# Side-chain replacements in a nanobody against a cytidyltransferase-like protein

The site on this cytidyltransferase-like domain-containing protein posed a problem of mixed chemistry. Nonpolar and aromatic side chains lay among charged groups across helices, strands and loops, so a binder had to cover greasy surface without stranding the polar atoms beside it. All structures and binding effects reported here came from computation, not from measurement.

Target sequence: MKTVFVNGTFDILHPGHIELFRVARSLGDRVIVATDSDVKIKKDKGQTKPINDLCYRISMLESIKYIDAVHYFNDRKGLEDLIRVYTPDILLLGNDWENGDVVGKDIVKDVRFLPRVGDYSSSSIIKKILINNLD

Starting nanobody: QVQLVESGGGLVQAGGSLRLSCAASGRTSSIYLMGWFRQAPGKEREFVAVVKLSSGSTDYAHSVKGRFTISRDNAKNTVYLQMNSLKPEDTAVYYCAVYRLGEGESSKIYWGQGTQVTVSS

Structure prediction before any mutation:
């Protein structure tokens, strides 16, 4: 019985996110997802983000069949504390984080990175919407 | 600055029931999660159950799902763990934990001192 922990902003959900959660479910029988608060996203990405507020994002995530619980965090310490609460066996992240600062790396022994699925991203969706409405 | 008082532990025969309580006092205004953890001798602490205080949503470890029920009394900042169909492998010290998290605030985890549960075969 393994617990898998995944974190991210998950602002505009796309198939890459769903694959991440599907892989998490394949690795363990409990999947815990944590998402950044609106305040943290604004600090990290600027005042125009997130597109979808925290309540929206939690509601969307809680509807995904691969996920057992959804939480949020305001900062690095909050994310570390959630990881300590759940004591997960695996941290699963997107491949973009493989060389970055992974929160919880010192707490959880098994850290895994999922290869990118296609060219999906929240940013690419926003760009497509803007471009498609300019012509 | 959150104090936790656990109670309800004890000795019980296999198949029996116990009900644990945890009352939080002090700075309780931003409590996000309350829950229970346990630690058997020579083992690491493990997650048992949590409840999100805003929504009442619950989550359980697989090993206790269907046997244990977490519930809350928001007026008293108290959570309960109803433990039914107890097995010897449920023997452990049970800890209450509180995770405080307000909008824009740094988080803090508070732990109780623990209460012993012993299930005899």
């Amino acid at each position: 019985m393994k617990t898998v922990f995944v974190n991210g902003t998950f602002d505009i959900l796309h198939p890459g996110h769903i694959e991440l959660f599907r892989v998490a479910r394949s690795l363990g029988d409990r999947v815990i997802v944590a998402t950044d608060s609106d305040v943290k996203i604004k600090k990290d990405k600027g005042q125009t983000k997130p597109i979808n507020d925290l309540c929206y994002r939690i509601s969307m995530l809680e509807s995904i069949k691969y996920i057992d619980a959804v939480h949020y965090f305001n900062d690095r310490k909050g994310l570390e504390d959630l990881i300590r609460v759940y004591t997960p066996d695996i941290l699963l992240l997107g491949n973009d984080w493989e060389n970055g600062d992974v929160v919880g790396k010192d707490i959880v022994k098994d850290v895994r990175f999922l290869p990118r699925v296609g060219d999906y991203s929240s940013s690419s969706i926003i760009k497509k919407i803007l471009i498609n409405n300019l012509d | 600055q959150v104090q936790l008082v656990e109670s309800g532990g004890g000795l019980v025969q296999a198949g029996g029931s116990l009900r644990l309580s945890c009352a939080a006092s002090g700075r309780t205004s931003s409590i996000y999660l309350m829950g229970w953890f346990r630690q058997a001798p020579g083992k690491e602490r493990e997650f048992v159950a949590v409840v999100k205080l805003s929504s009442g949503s619950t989550d359980y470890a697989h090993s206790v799902k269907g046997r244990f029920t977490i519930s809350r009394d928001n007026a008293k900042n108290t959570v309960y763990l109803q433990m039914n169909s107890l097995k010897p492998e449920d023997t452990a010290v049970y800890y209450c934990a509180v995770y405080r998290l307000g909008e824009g605030e740094s988080s803090k985890i508070y732990w109780g001192q623990g209460t012993q549960v012993t299930v005899s075969s």

Residues are numbered sequentially along each chain, not by an antibody scheme. Every replacement was made in the nanobody, and each candidate was compared with the working design, the best one up to that point.

## 1. Tyr32→Ser, Tyr99→Arg and Leu101→His

The predicted effect of Tyr32→Ser in CDR1 with Tyr99→Arg and Leu101→His in CDR3 was strongly destabilizing for binding. Tyr32 had hydrogen-bonded to target His71 and lain against Tyr72. Tyr99 had covered target Asp81 and Leu82, while Leu101 had rested on target Tyr72 and Asn74. No reliable pose emerged. Making all three positions more polar plausibly cost nonpolar contact, but their effects could not be separated.

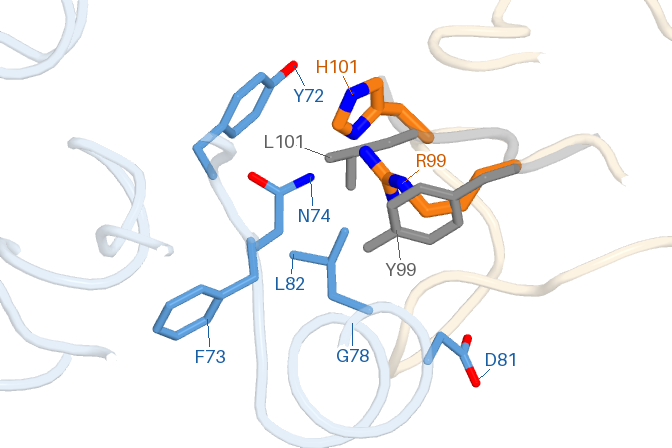
Tyr99→Arg and Leu101→His overlaid on the earlier pose near target Tyr72, Asn74, Asp81 and Leu82, with old side chains gray, new ones orange and target residues blue. In every panel, a dashed line is a polar contact in that particular model; the description keeps to bonds found in a majority of the models.

## 2. Leu101→Met and Ile109→Leu

With Leu101→Met and Ile109→Leu in CDR3, the nanobody was expected to bind more tightly. Both positions kept their partners: target Tyr72 and Asn74 for Met101, and target Asp81 and Val85 for Leu109. Elsewhere, binder Asp59 gained a hydrogen bond to target Tyr86, and binder Tyr99 settled against target Gly78. The reshaped nonpolar side chains may have seated the interface better. This candidate became the working design.

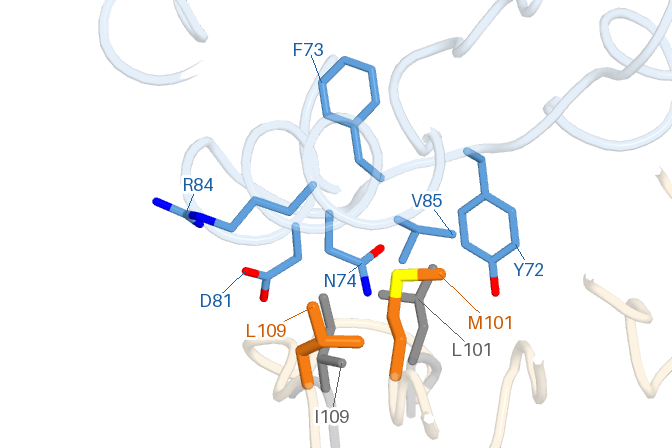
Leu101→Met and Ile109→Leu beside target Tyr72, Asn74, Asp81 and Val85.

## 3. Ser107→Val

Against the working design, Ser107→Val in CDR3 was computed to be much weaker. Ser107 had hydrogen-bonded to target Asp81 and the Gly78 backbone, and through its own backbone to target Lys77. The variant could not be placed with confidence. Valine has no hydroxyl and adds branched bulk, which probably suited this polar stretch of helix poorly.

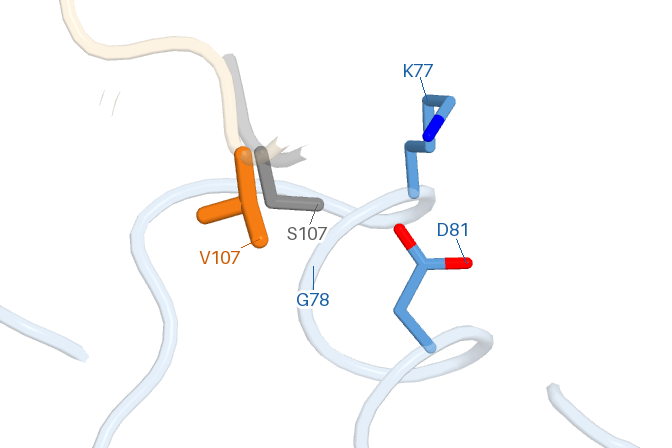
Ser107→Val overlaid on the earlier pose near target Lys77, Gly78 and Asp81.

## 4. Glu103→Tyr

Following Glu103→Tyr in CDR3, predicted binding stayed about the same. Glu103 had only grazed target Asn74, whereas the tyrosine ring lay against it, and the binder's Gly104 backbone gained a hydrogen bond to target Asp75. Binder Tyr99 meanwhile bonded to target Asp81 but lost Gly78 and Leu82. Gains and losses apparently cancelled, and the replacement was not retained.

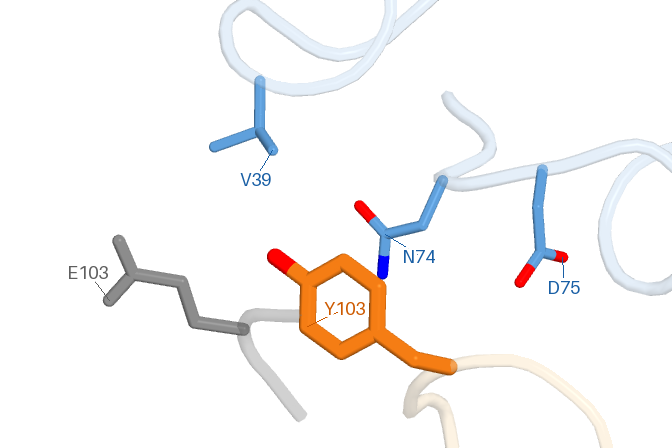
Glu103→Tyr near target Val39, Asn74 and Asp75, with the old binder overlaid on the new pose.

## 5. Val50→Ile, Asp59→Arg and Met101→Phe

Introduced together, Val50→Ile and Asp59→Arg in CDR2 and Met101→Phe in CDR3 greatly loosened modelled binding. Val50 and Asp59 had both contacted target Tyr86, Asp59 had formed a salt bridge with target Arg30, and Met101 had lain on target Tyr72 and Asn74. No dependable pose was found. Charge reversal opposite Arg30 was a plausible cause, although the two larger nonpolar side chains could also have contributed.

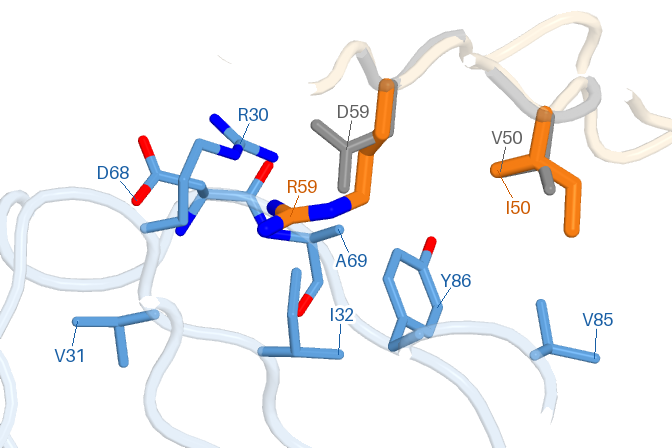
Asp59→Arg and Val50→Ile overlaid on the earlier pose near target Arg30, Ala69, Val85 and Tyr86.

## 6. Tyr32→Phe

Tyr32→Phe was predicted to destabilize binding severely, and the resulting pose was uncertain. Phenylalanine preserved the ring that had lain against target His71 and Tyr72, but lacked the hydroxyl for the hydrogen bond to His71. Because only one oxygen was removed, the result suggested that this bond helped position CDR1 on the target strand.

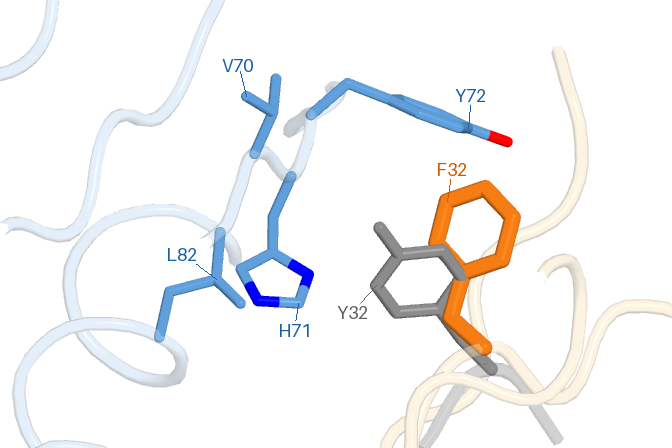
Tyr32→Phe beside target Val70, His71, Tyr72 and Leu82.

## 7. Leu109→Gly

The Leu109→Gly candidate was expected to bind far more weakly than the working design. Leu109 had covered Asp81 and Val85 on the target helix, and the variant had no trustworthy pose. Glycine offers no side chain for that surface and makes the backbone more flexible, either of which could have unsettled CDR3.

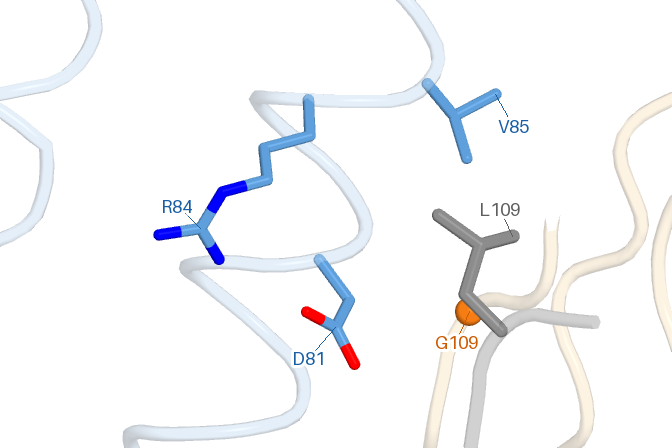
Leu109→Gly beside target Asp81, Arg84 and Val85.

## 8. Lys52→Trp, Tyr99→Gln and Gly102→Ala

Relative to the working design, the combination of Lys52→Trp in CDR2 with Tyr99→Gln and Gly102→Ala in CDR3 was much weaker in prediction. Lys52 had hydrogen-bonded to the target's Val70 backbone, Tyr99 had spanned target Gly78, Asp81 and Leu82, and the Gly102 backbone had bonded to target Asn74. The new contacts could not be modelled reliably. Added bulk at 52 and a polar amide facing target Leu82 were both possible liabilities.

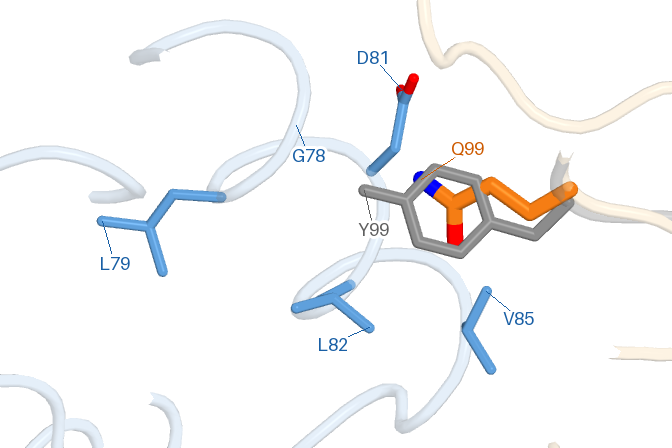
Tyr99→Gln overlaid on the earlier pose near target Gly78, Asp81, Leu82 and Val85.

## 9. Tyr99→Ile

After Tyr99→Ile, the nanobody was predicted to bind more tightly. Isoleucine gave up the hydrogen bond and packing with target Gly78, kept Asp81 and Leu82, and reached Val85. Binder Lys52 also came to rest against target His71. A branched aliphatic side chain apparently matched the helix's leucine and valine well enough to outweigh the lost bond. Ile99 entered the working design.

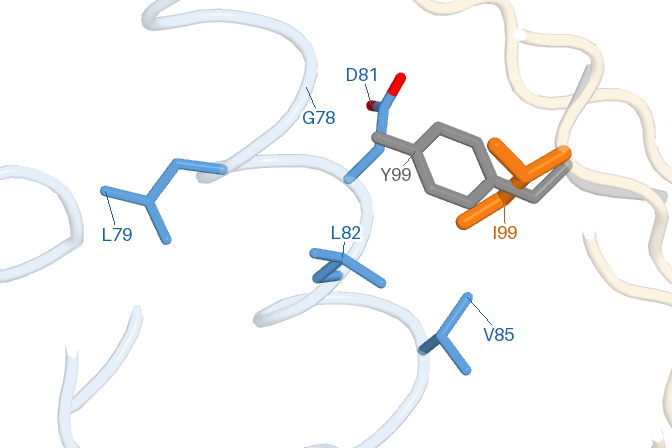
Tyr99→Ile beside target Gly78, Asp81, Leu82 and Val85.

## 10. Asp59→Arg

On its own, Asp59→Arg sharply loosened computed binding. Asp59 had paired with target Arg30, hydrogen-bonded to Tyr86 and contacted Ala69; with arginine, no credible pose remained. A long cation facing another arginine would turn attraction into repulsion. This replacement could therefore have accounted for the loss in candidate 5.

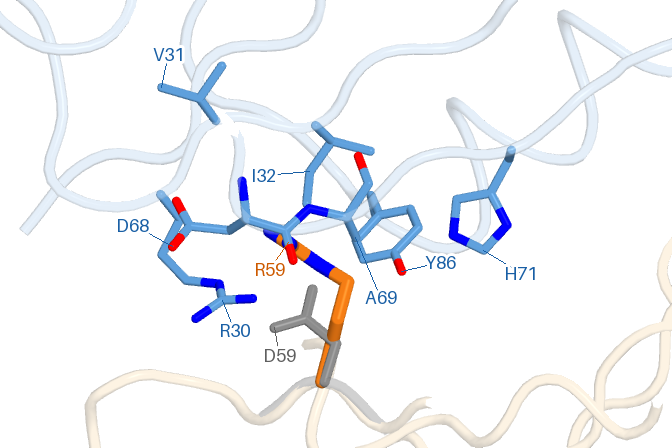
Asp59→Arg overlaid on the earlier pose near target Arg30, Ala69 and Tyr86.

## 11. Leu33→His, Lys52→Asn and Ile99→Val

The predicted effect of Leu33→His in CDR1 with Lys52→Asn and Ile99→Val was highly destabilizing for binding. Leu33 had touched target His71, Lys52 had formed a salt bridge with target Glu62, and Ile99 had covered target Leu82 and Val85. The pose became uncertain. The candidate removed a positive charge and trimmed nonpolar surface at once, so no single cause could be assigned.

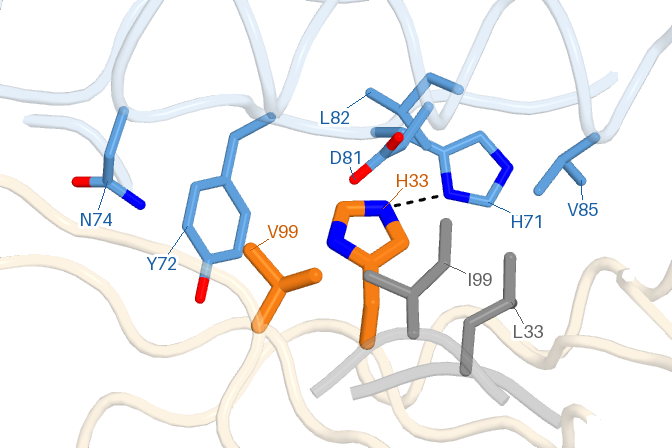
Leu33→His and Ile99→Val near target His71, Asp81, Leu82 and Val85.

## 12. Ser107→His and Leu109→Tyr

With Ser107→His and Leu109→Tyr, the nanobody was expected to bind much more weakly. Ser107 had hydrogen-bonded to target Lys77 and Asp81, and Leu109 had lain along target Asp81 and Arg84. The variant yielded no well-defined pose. Two rings may have crowded the helix, and the serine hydroxyl was again missing.

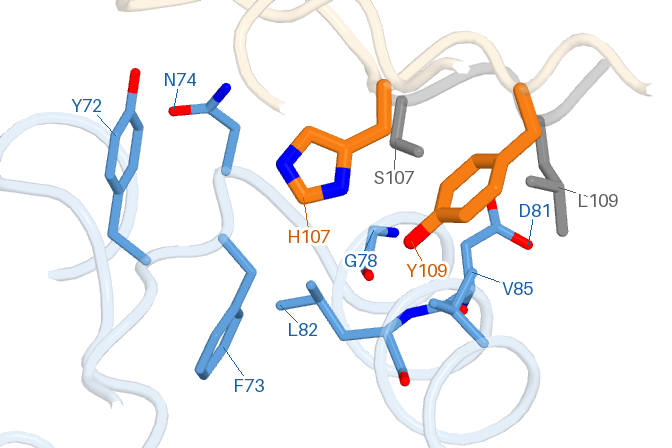
Ser107→His and Leu109→Tyr near target Asn74, Gly78, Asp81 and Val85.

## 13. Ser30→Gly, Met101→Gln and Gly102→Pro

Compared with the working design, Ser30→Gly in CDR1 with Met101→Gln and Gly102→Pro was computed to be stronger. Binder position 30 made no lasting contact before or after. Gln101 exchanged methionine's packing for hydrogen bonds, one to the target's Tyr72 backbone and one from its own backbone to target Asn74.

Pro102 lost glycine's bond to Asn74, as did the backbone of binder Glu105, and the binder's Ser107 backbone switched from target Lys77 to Asp75. An amide suits an exposed strand edge and proline may have stiffened the loop, but neither effect was isolated. All three replacements were carried forward.

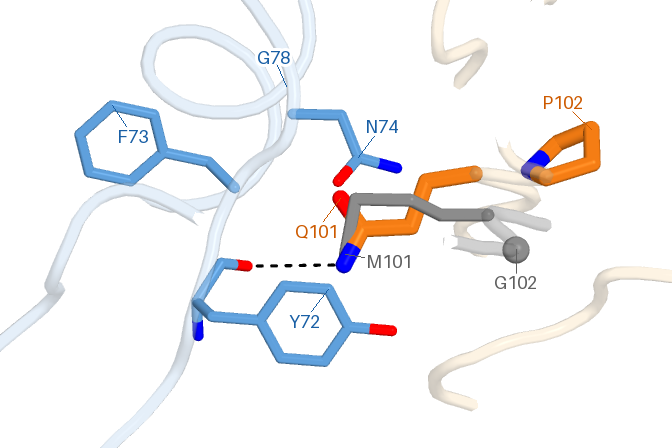
Met101→Gln and Gly102→Pro beside target Tyr72, Phe73 and Asn74.

## 14. Gln101→Phe, Ser107→Asp and Leu109→Ile

Following Gln101→Phe, Ser107→Asp and Leu109→Ile, the nanobody was predicted to bind far less tightly. Phe101 lay on target Tyr72 but lost both of glutamine's hydrogen bonds. Asp107 bonded to target Asn74 instead of Asp81 and brought its negative charge close to target Asp75. Ile109 still touched target Asp81 but lost a backbone bond to it. Repulsion and the lost bonds probably outweighed the new contacts.

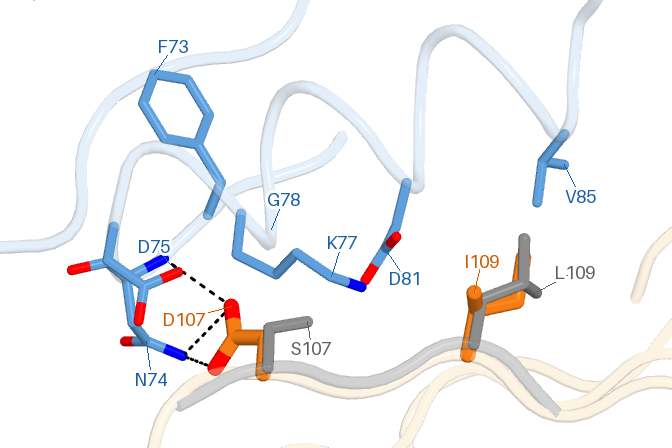
Ser107→Asp and Leu109→Ile near target Asn74, Asp75, Lys77 and Asp81.

## 15. Lys52→Val, Ser57→Arg and Lys108→Gln

Together, Lys52→Val and Ser57→Arg in CDR2 and Lys108→Gln in CDR3 tightened modelled binding. Val52 surrendered lysine's bonds to target Glu62 and Val70 and only brushed His71. Arg57, at a position that had made no steady contact, took over the salt bridge to Glu62. Position 108 remained marginal to the interface. The binder's Ser107 backbone regained target Lys77, while binder Leu33 lost target His71.

The acid on the target could evidently be reached from either CDR2 position, although the contacts did not establish why the new arrangement was favored. This candidate became the working design.

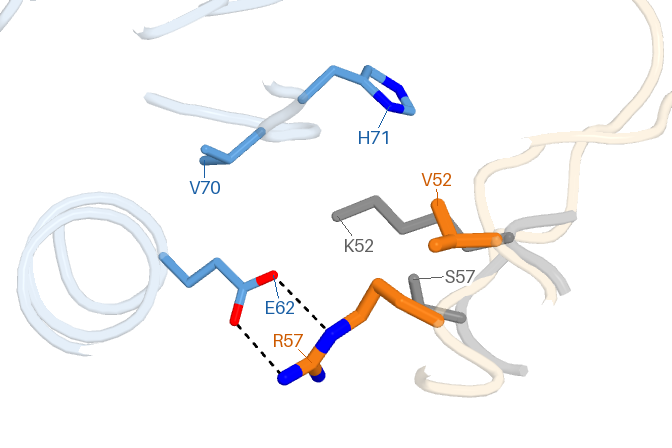
Lys52→Val and Ser57→Arg beside target Glu62, Val70 and His71.

## 16. Arg57→His, Gln101→Glu and Ser107→Gly

The predicted effect of Arg57→His, Gln101→Glu and Ser107→Gly was strongly destabilizing for binding. His57 no longer reached target Glu62. Glu101 made contacts along target Tyr72 to Asn74 but placed a negative charge near Asp75 and Asp81. Gly107 formed backbone bonds but lost serine's bond to target Asp81, which the binder's Gln108 backbone now engaged. The missing salt bridge and the clustering of acids were both plausible causes.

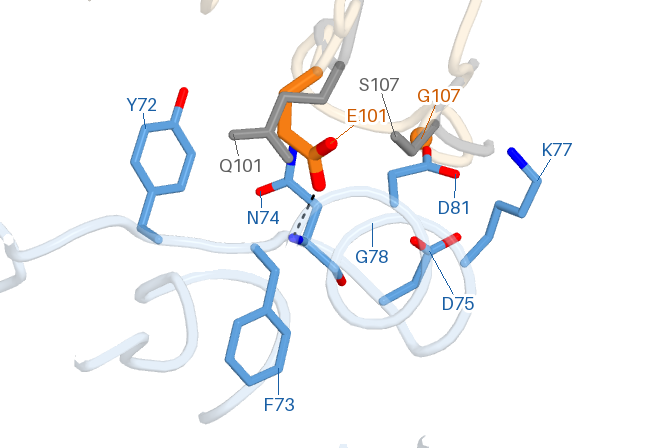
Gln101→Glu and Ser107→Gly near target Tyr72, Asn74, Asp75 and Asp81.

## 17. Tyr32→His, Val52→Pro and Pro102→Tyr

The candidate carrying Tyr32→His, Val52→Pro and Pro102→Tyr was expected to bind much more weakly. His32 hydrogen-bonded to target Tyr72 but abandoned His71. Pro52, like valine, scarcely met His71, and Tyr102 lost proline's light contact with target Asn74. Losing His71 was consistent with the Tyr32→Phe result, although moving proline out of one loop and into another may also have mattered. The working design was unchanged.

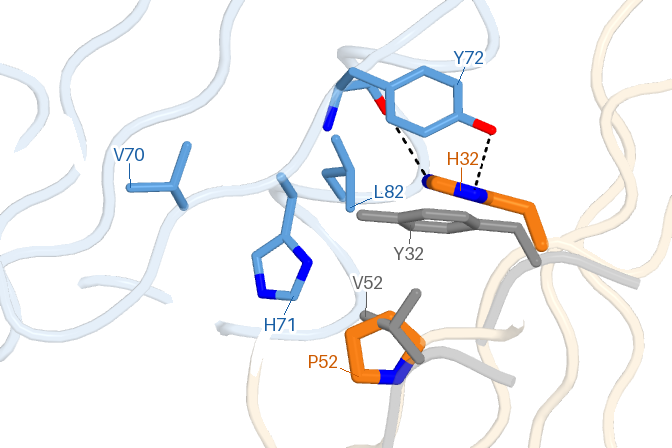
Tyr32→His and Val52→Pro beside target Val70, His71 and Tyr72.

## The final design and what the target favored

Candidate 15 was the best overall, with a confidently modelled interface and far stronger predicted binding than the starting nanobody. It carried Ser30→Gly, Lys52→Val, Ser57→Arg, Tyr99→Ile, Leu101→Gln, Gly102→Pro, Lys108→Gln and Ile109→Leu.

Final nanobody: QVQLVESGGGLVQAGGSLRLSCAASGRTSGIYLMGWFRQAPGKEREFVAVVVLSSGRTDYAHSVKGRFTISRDNAKNTVYLQMNSLKPEDTAVYYCAVIRQPEGESSQLYWGQGTQVTVSS

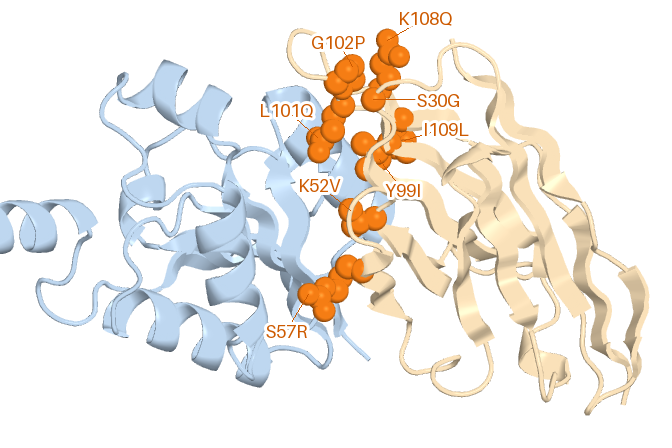
The whole final complex, with the target pale blue, the binder pale orange and side chains that differ from the start shown as orange spheres.

On the target helix bearing Asp81, Leu82 and Val85, the predictions favored aliphatic cover from binder Ile99 and Leu109, with the small hydroxyl side chain of Ser107 bonded to Asp81. Along the target strand, they favored binder Tyr32 with its hydroxyl on His71, and a neutral amide at 101 against the Tyr72 backbone. In CDR2, they favored complementary charges: Asp59 opposite target Arg30, and a cation, finally Arg57, opposite target Glu62. Binder Phe37, Phe47 and Ser106 also contacted target Val85, Tyr86 and Asp75, respectively, but were never varied.

The clearest things to avoid, each predicted from a single replacement, were removing the Tyr32 hydroxyl, reversing the charge at 59, placing valine at 107 and stripping the side chain from 109. Combined replacements also argued, less directly, against polar side chains at 99, rings at 107 and 109, and acids at 101 or 107 near the target's aspartates.